Student: The target is a LysR family transcriptional regulator from Gammaproteobacteria.

Target sequence: MSIVDMVEGGFDIAIRNSELEDSTLVARKLATDNRIICASPAYLAEYGTPIAPVELKDHQCIHLIGLENWLFETPDGQLSIKSNGNFRTDHGEAVRDASVNGLGITVSSVWSIHQHLKRGELVQILSDFPLVSDTAIWAVYPSSRLLAPKVRAFIDYFVEYYGDPPYWD

Starting minibinder: DEEDIFEELEKKFKPAIEYYKEKIKDDDDDDDDEDVLELIKSMAEHEFYMLSGFSNDELGEKLIAKMKKYLKR

Here is the predicted structure of the unmutated complex.
Amino acid sequence: MSIVDMVEGGFDIAIRNSELEDSTLVARKLATDNRIICASPAYLAEYGTPIAPVELKDHQCIHLIGLENWLFETPDGQLSIKSNGNFRTDHGEAVRDASVNGLGITVSSVWSIHQHLKRGELVQILSDFPLVSDTAIWAVYPSSRLLAPKVRAFIDYFVEYYGDPPYWD
Amino acid sequence: DEEDIFEELEKKFKPAIEYYKEKIKDDDDDDDDEDVLELIKSMAEHEFYMLSGFSNDELGEKLIAKMKKYLKR
């Protein structure tokens, strides 16, 4: 379900994992979206594990088109790294799958990769340098639609179900 | 595979429908039921897309048919 379909198709409820920018839409936050730097054990065994963000310049980074700058918290303040690498895509699942297959280092939401982390197919790296992120998972609907009180109560169930921090963190 | 993902989604959303039926729903307004089902469909389609990398409209309709049966019991 996309934002374009919701606006053009009338009054729909949609789930997405980015901050709402369109002022004609209203949103309910369901959960925070924690993003991490990760790679497969096979990649790290072959190319080494970076221990600082600046070392990423020497690695294959897989990135989503439009999100090539990775912003880290460091003891000296925020540091932006423009990732290097020839693998670029506009499909988030391709970024994840490429990393699982050992093609490089990526930024991924824990929401989408938590089972890969649990199974050891991906591992978090650079955990001492958290990414700066303001994204969340949202229930989104057009501002022209009045959300019925019972539907709002049902959304509250999922806010509680996901938790703070979310169950996948 | 798609069947495994479907089963996980059903396990997630069946208790949610039962919670809605027992704690939220009253007998007078079936329109709210359709909004709840549409939310579940959107959530399930999004999760399927994030896990599999492709859309499956048939899976969403199959899941909603099952949730409607649980709602009417």
């Amino acid at each position: 379900m996309s934002i374009v379909d919701m606006v053009e198709g009338g009054f729909d409820i949609a789930i997405r994992n980015s901050e709402l920018e369109d002022s004609t839409l209203v949103a309910r936050k369901l959960a925070t979206d924690n993003r991490i730097i990760c790679a497969s054990p096979a990649y790290l065994a072959e190319y080494g594990t970076p221990i600082a963000p600046v070392e990423l310049k020497d690695h294959q980074c897989i990135h989503l088109i439009g999100l090539e700058n990775w912003l880290f918290e460091t003891p000296d303040g925020q540091l932006s790294i423009k990732s290097n690498g020839n693998f670029r895509t506009d499909h988030g699942e391709a970024v994840r799958d490429a990393s699982v297959n050992g093609l490089g280092i990526t930024v991924s939401s824990v929401w989408s990769i938590h089972q890969h982390l649990k199974r050891g197919e991906l591992v978090q790296i650079l955990s001492d340098f958290p990414l700066v992120s303001d994204t969340a998972i949202w229930a989104v609907y057009p501002s022209s639609r009045l959300l019925a009180p019972k539907v709002r109560a049902f959304i509250d169930y999922f806010v509680e179900y996901y938790g703070d921090p979310p169950y996948w963190d | 595979d798609e069947e495994d993902i479907f089963e996980e989604l059903e396990k997630k959303f069946k208790p949610a429908i039962e919670y809605y039926k027992e704690k939220i729903k009253d007998d007078d307004d079936d329109d709210d039921d359709e909004d709840v089902l549409e939310l579940i469909k959107s959530m399930a389609e999004h999760e399927f897309y994030m896990l599999s990398g492709f859309s499956n409209d048939e899976l969403g309709e199959k899941l909603i048919a099952k949730m409607k049966k649980y709602l009417k019991r």

All structures and binding effects here are computed, not measured. What happens when the binder's Glu47 goes to Gln and Met50 to Ile?

Tutor: Predicted affinity falls, so the starting design remains the baseline. Gln47 gains hydrogen bonds to target Tyr162 and Tyr167. Ile50 keeps methionine's contact with target Trp111 and adds His114, but loses a backbone hydrogen bond to Arg96. These contacts don't clearly explain the drop.

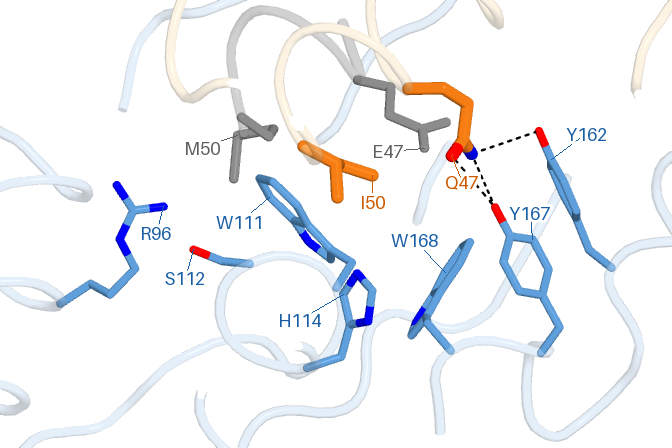
Met50 to Ile and Glu47 to Gln near target Trp111, Tyr162 and Tyr167, with old side chains gray, new ones orange and target residues blue. Only one of the repeated predictions is pictured each time, with dashes for its possible hydrogen bonds; some don't hold up in repeat predictions, and the text doesn't count them.

Student: What about Ile40 to Val, Glu45 to Leu and Met50 to Lys?

Tutor: Predicted affinity drops sharply, and the baseline stands. The binder has no reliable placement. Shortening Ile40 against target Phe154, or putting a charge where Met50 meets target Trp111, might be responsible.

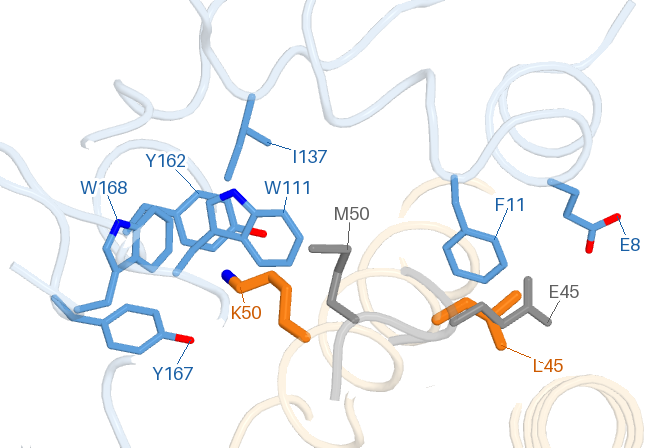
Met50 to Lys and Glu45 to Leu, with target Phe11, Trp111 and Trp168.

Student: And Tyr19 to Trp with Glu47 to Leu?

Tutor: They are predicted to destabilize the complex greatly, and neither stays. In the baseline, Tyr19 lies against target Tyr157 and Glu47 has no consistent partner. The variant's position is too uncertain to reveal a cause.

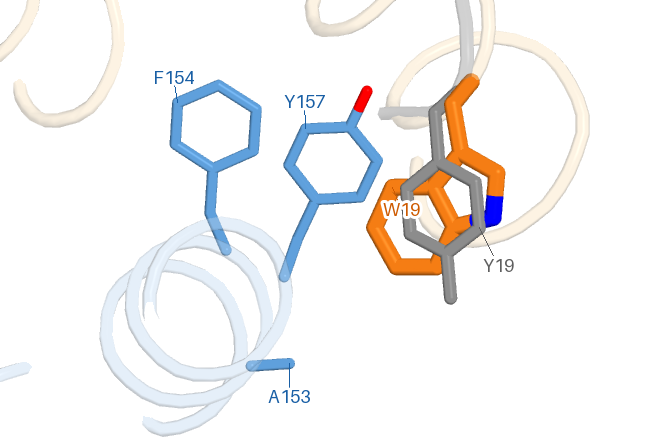
Tyr19 to Trp, overlaid on the baseline pose beside target Ala153, Phe154 and Tyr157.

Student: How do Val36 to Leu and Leu39 to Trp fare?

Tutor: Predicted affinity is lower, so both are dropped. The original residues sit in the binder's second helix against target Phe154, with Leu39 also touching Ile155. Larger side chains may crowd that patch, though no dependable pose emerges.

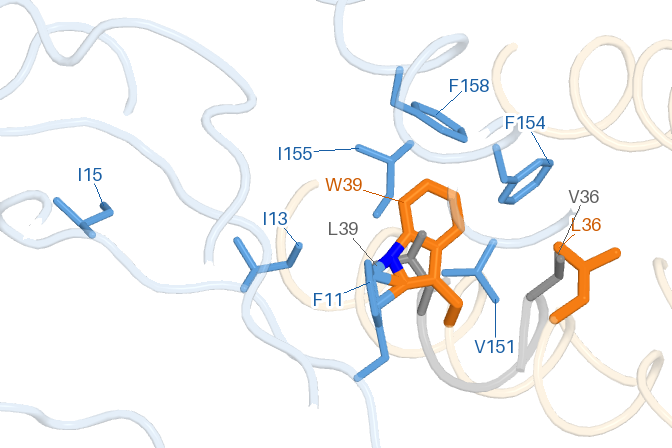
Leu39 to Trp and Val36 to Leu near target Val151, Phe154 and Ile155.

Student: Suppose Tyr20 goes to Met and Ser52 to Arg?

Tutor: Predicted affinity rises, making this the baseline. Met20, in the first helix, keeps tyrosine's contact with target Phe154 and adds Lys150. The binder shifts, bringing its Phe13 onto target Phe154. Loop residue 52 only grazes target Arg96 either way, so flexible methionine seems the likelier contributor.

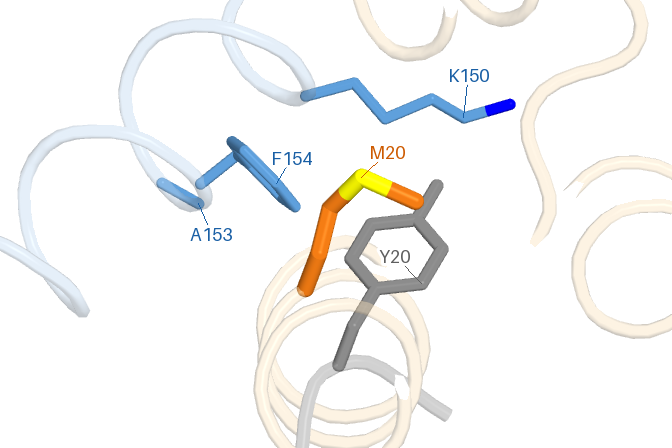
Tyr20 to Met beside target Lys150, Ala153 and Phe154.

Student: What of Lys12 to Leu, Ser42 to Glu, His46 to Phe and Gly53 to Met?

Tutor: The set is predicted to diminish binding and is discarded. In a shifted pose, Glu42 loses serine's hydrogen bond to the target's Phe11 backbone and approaches the like-charged Glu8. Phe46 leaves target Trp111, and binder Phe13 and Ala16 lose target Phe154. Those losses may outweigh Met53's new contacts with target Gly92 and Glu93.

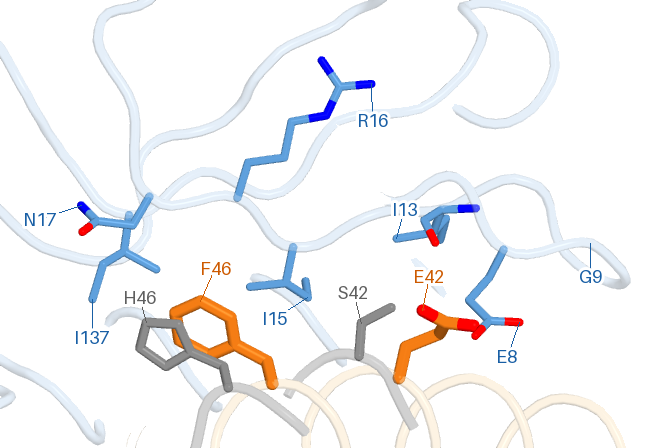
His46 to Phe and Ser42 to Glu, with target Glu8, Ile15 and Ile137.

Student: And Pro15 to Ser, Asp32 to Glu, Ser42 to Glu and His46 to Phe?

Tutor: Predicted affinity increases, and all four enter the baseline. Phe46 now nestles among target Ile15, Trp111 and Ile137, a hydrophobic setting suited to its ring. Glu42 rests on target Ile13, Ser15 meets target Tyr157, and the longer Glu32 hydrogen-bonds to the target's Lys150 backbone. Glu42 and Phe46 also appear in the previous variant, so their effect seems to depend on the accompanying changes and pose.

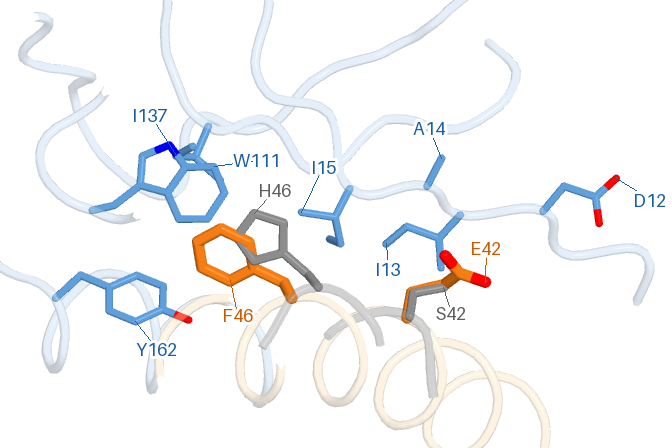
His46 to Phe and Ser42 to Glu, with target Ile13, Ile15, Trp111 and Ile137.

Student: What do Tyr19 to Trp, Glu32 to Ile and Met50 to Ala do?

Tutor: They lower predicted affinity and aren't kept. Trp19 adds contact with target Asp156, but Ile32 loses the hydrogen bond to target Lys150. Ala50 gains a backbone bond to target His114 while giving up Trp111 and Trp168, probably because a methyl group cannot reach them.

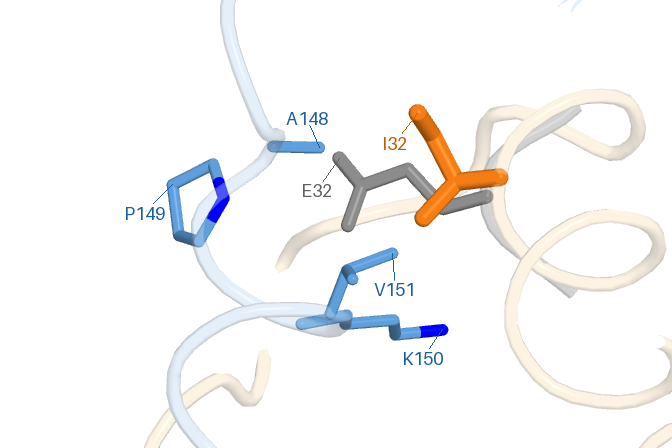
Glu32 to Ile beside target Ala148 and Lys150.

Student: How about Lys12 to Leu, Tyr49 to Arg and Met50 to Val?

Tutor: This trio is predicted to boost binding and becomes the baseline. Leu12 adds target Phe158 to lysine's contact with Tyr161. Where Tyr49 simply leans on target Glu93, positively charged Arg49 forms a salt bridge. Val50 keeps the target's Trp111 and Trp168, adds Tyr167 and bonds through its backbone to His114. Any of these could contribute.

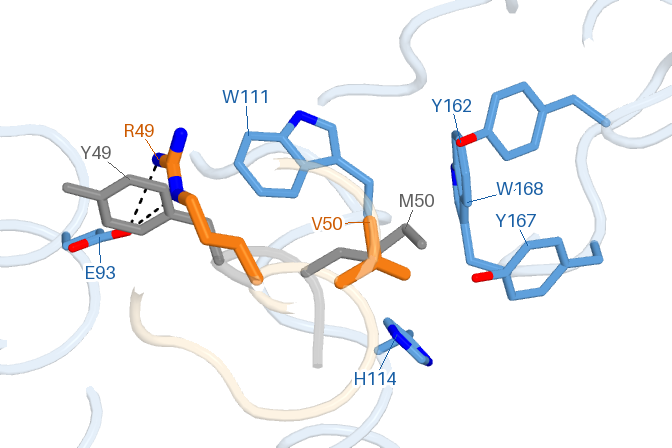
Met50 to Val and Tyr49 to Arg near target Glu93, Trp111 and Trp168.

Student: What follows from Asp35 to Ala, Glu47 to Gln and Arg52 to Gly?

Tutor: Predicted affinity is higher, and the baseline takes all three. Ala35 gives up a salt bridge to target Arg145, while Gln47 preserves glutamate's hydrogen bonds to target Tyr162 and Tyr167. Gly52 replaces an arginine with no steady partner. Its flexibility may help the loop settle, since binder Phe54 now reaches target Glu93 and Arg49 gains a backbone bond to target Arg96.

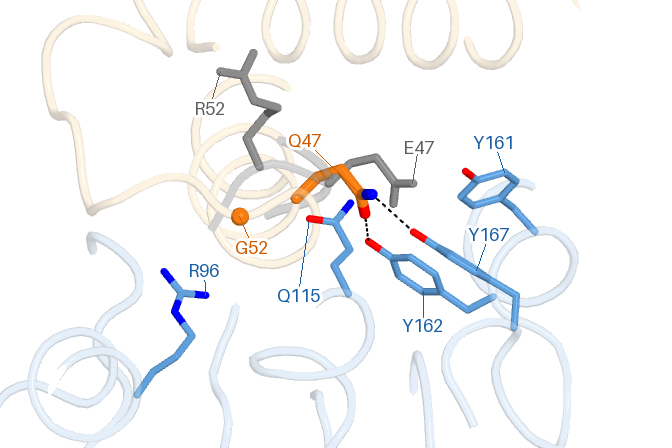
Glu47 to Gln and Arg52 to Gly, with target Arg96, Tyr162 and Tyr167.

Student: And Phe13 to Ile, Ile40 to Trp, Met43 to Val and Gly52 to Gln?

Tutor: Predicted affinity decreases, leaving the baseline in place. Binder Ile13 loses target Phe158, which Trp40 picks up, and the shorter Val43 misses target Leu30 and Tyr162. The pose shifts and backbone bonds to target Arg96 disappear, so several losses may add up.

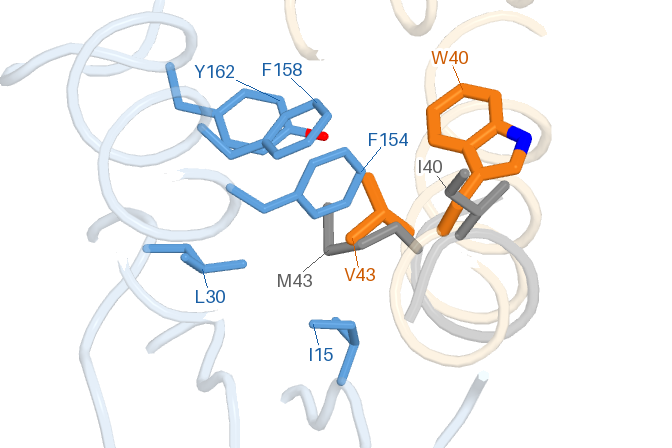
Met43 to Val and Ile40 to Trp near target Leu30, Phe154, Phe158 and Tyr162.

Student: What about Ala35 to Leu, Ile40 to Leu and Leu51 to Tyr?

Tutor: Predicted affinity is essentially unchanged, and the baseline holds. Leu35 reaches target Phe11, Arg145 and Val151, Leu40 keeps target Phe154, and Tyr51 only brushes the surface. Binder Val50 loses target Trp111, perhaps offsetting the added packing.

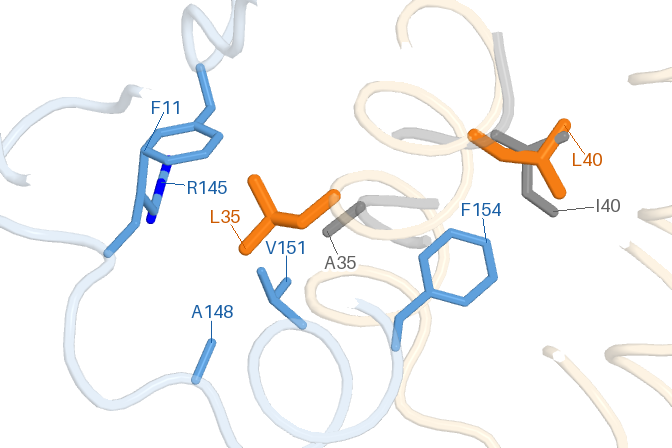
Ala35 to Leu and Ile40 to Leu, with target Phe11, Arg145, Val151 and Phe154.

Student: Suppose Asp29 goes to Arg, Leu39 to Asn and Phe46 to Asp?

Tutor: That is predicted to diminish binding severely, so none carries forward. No trustworthy pose remains. Asp29 is peripheral, but Leu39 and Phe46 both occupy hydrophobic patches, where burying polar or charged replacements is probably costly.

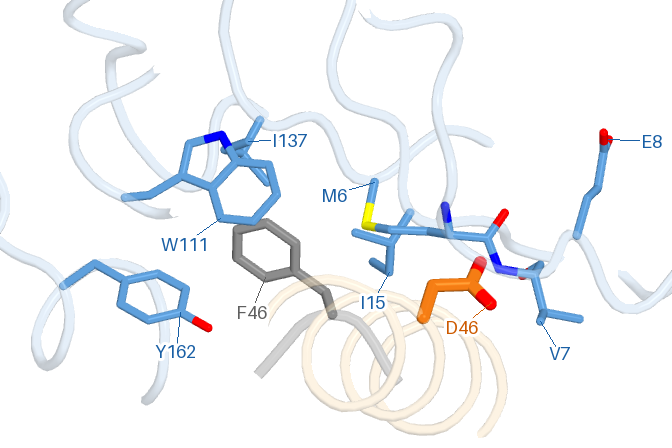
Phe46 to Asp, overlaid on the baseline pose near target Ile15, Trp111 and Ile137.

Student: How do Ala16 to Arg, Asp29 to Glu and Phe54 to Leu fare?

Tutor: Predicted affinity falls steeply, and the baseline stays. Ala16 fits against target Phe154, Tyr157 and Phe158. Arginine loses Phe158 and may be too bulky for that spot. Leu54 also loses phenylalanine's contacts with target Glu93 and Asp97, while residue 29 hardly engages in either form.

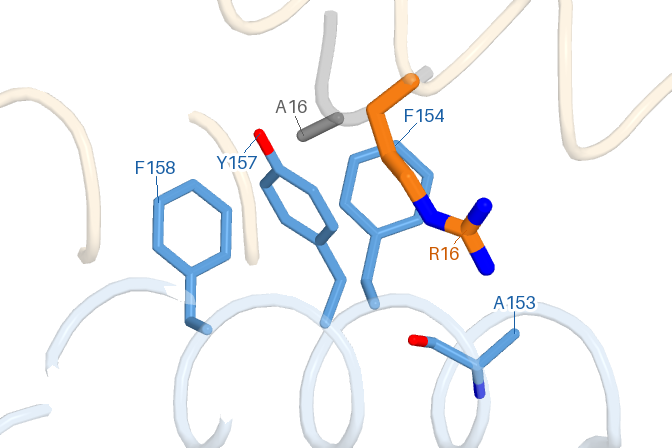
Ala16 to Arg beside target Phe154, Tyr157 and Phe158.

Student: And Tyr19 to Leu, Asp33 to Ser, Glu38 to Arg and Phe46 to His?

Tutor: The combination is predicted to destabilize the complex and is set aside. Leu19 retains target Tyr157, and Arg38 gains a salt bridge to target Asp12. However, Ser33 loses one to target Lys150, and the smaller, more polar His46 misses target Tyr162 and Trp168, which may cost more.

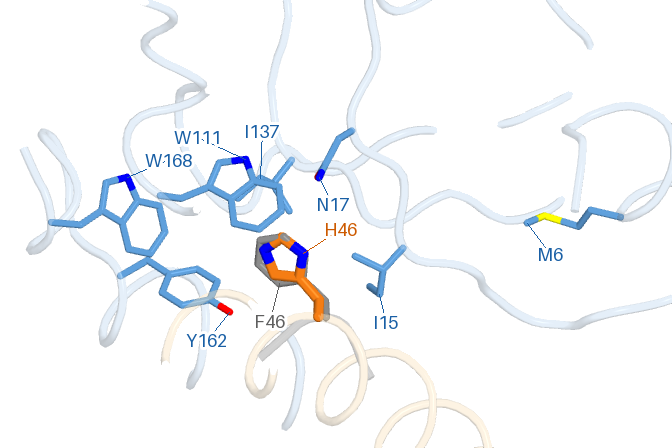
Phe46 to His among target Ile15, Trp111, Tyr162 and Trp168.

Student: What happens with Leu12 to Phe and Met43 to Leu?

Tutor: Predicted affinity is lower, so neither is adopted. Phe12 trades target Tyr157 for Tyr162. Leu43, like valine earlier, misses target Leu30 and Tyr162, suggesting that methionine's reach matters.

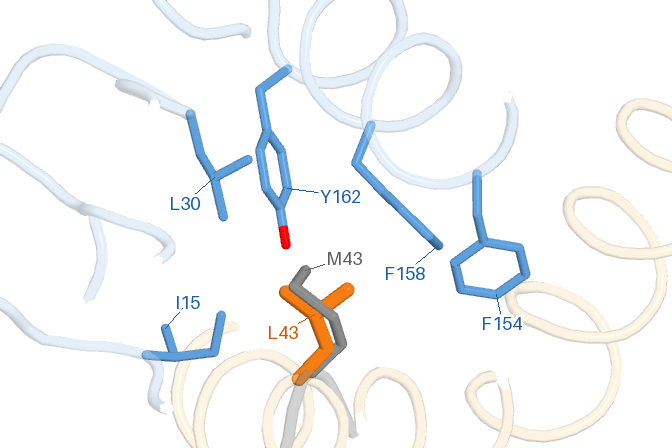
Met43 to Leu near target Ile15, Leu30, Phe158 and Tyr162.

Student: Which design comes out best overall?

Tutor: The baseline established by Asp35 to Ala, Glu47 to Gln and Arg52 to Gly. Its interface is confidently modelled, and its predicted affinity is far higher than the starting design's.

Final sequence: DEEDIFEELEKLFKSAIEYMKEKIKDDDDDDEDEAVLELIKEMAEFQFRVLGGFSNDELGEKLIAKMKKYLKR

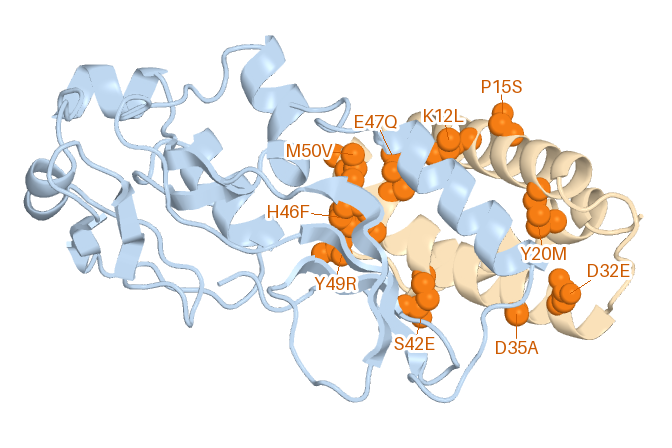
The final complex, with the target pale blue, the binder pale orange and side chains that differ from the start as orange spheres.

Student: What does this target want from a binder?

Tutor: The predictions favor hydrophobic packing on the target helix bearing Phe154, Tyr157 and Phe158, supplied by binder Leu12, Phe13, a small Ala16, Val36, Leu39 and Ile40. They also favor a long, flexible Met43, with aromatic Phe46 and nonpolar Val50 against target Trp111 and Trp168.

Around that core, they favor acidic binder residues 32 and 33 at target Lys150, Arg49 at target Glu93, and a hydrogen-bonding residue 47 at target Tyr162 and Tyr167. In the binder's loop, Gly52 accompanies Phe54 settling onto target Glu93.

They argue against polar replacements at binder positions 39 and 46, bulk at 16 or 39, and shorter side chains at 43. Because the changes come in groups, each preference remains an inference.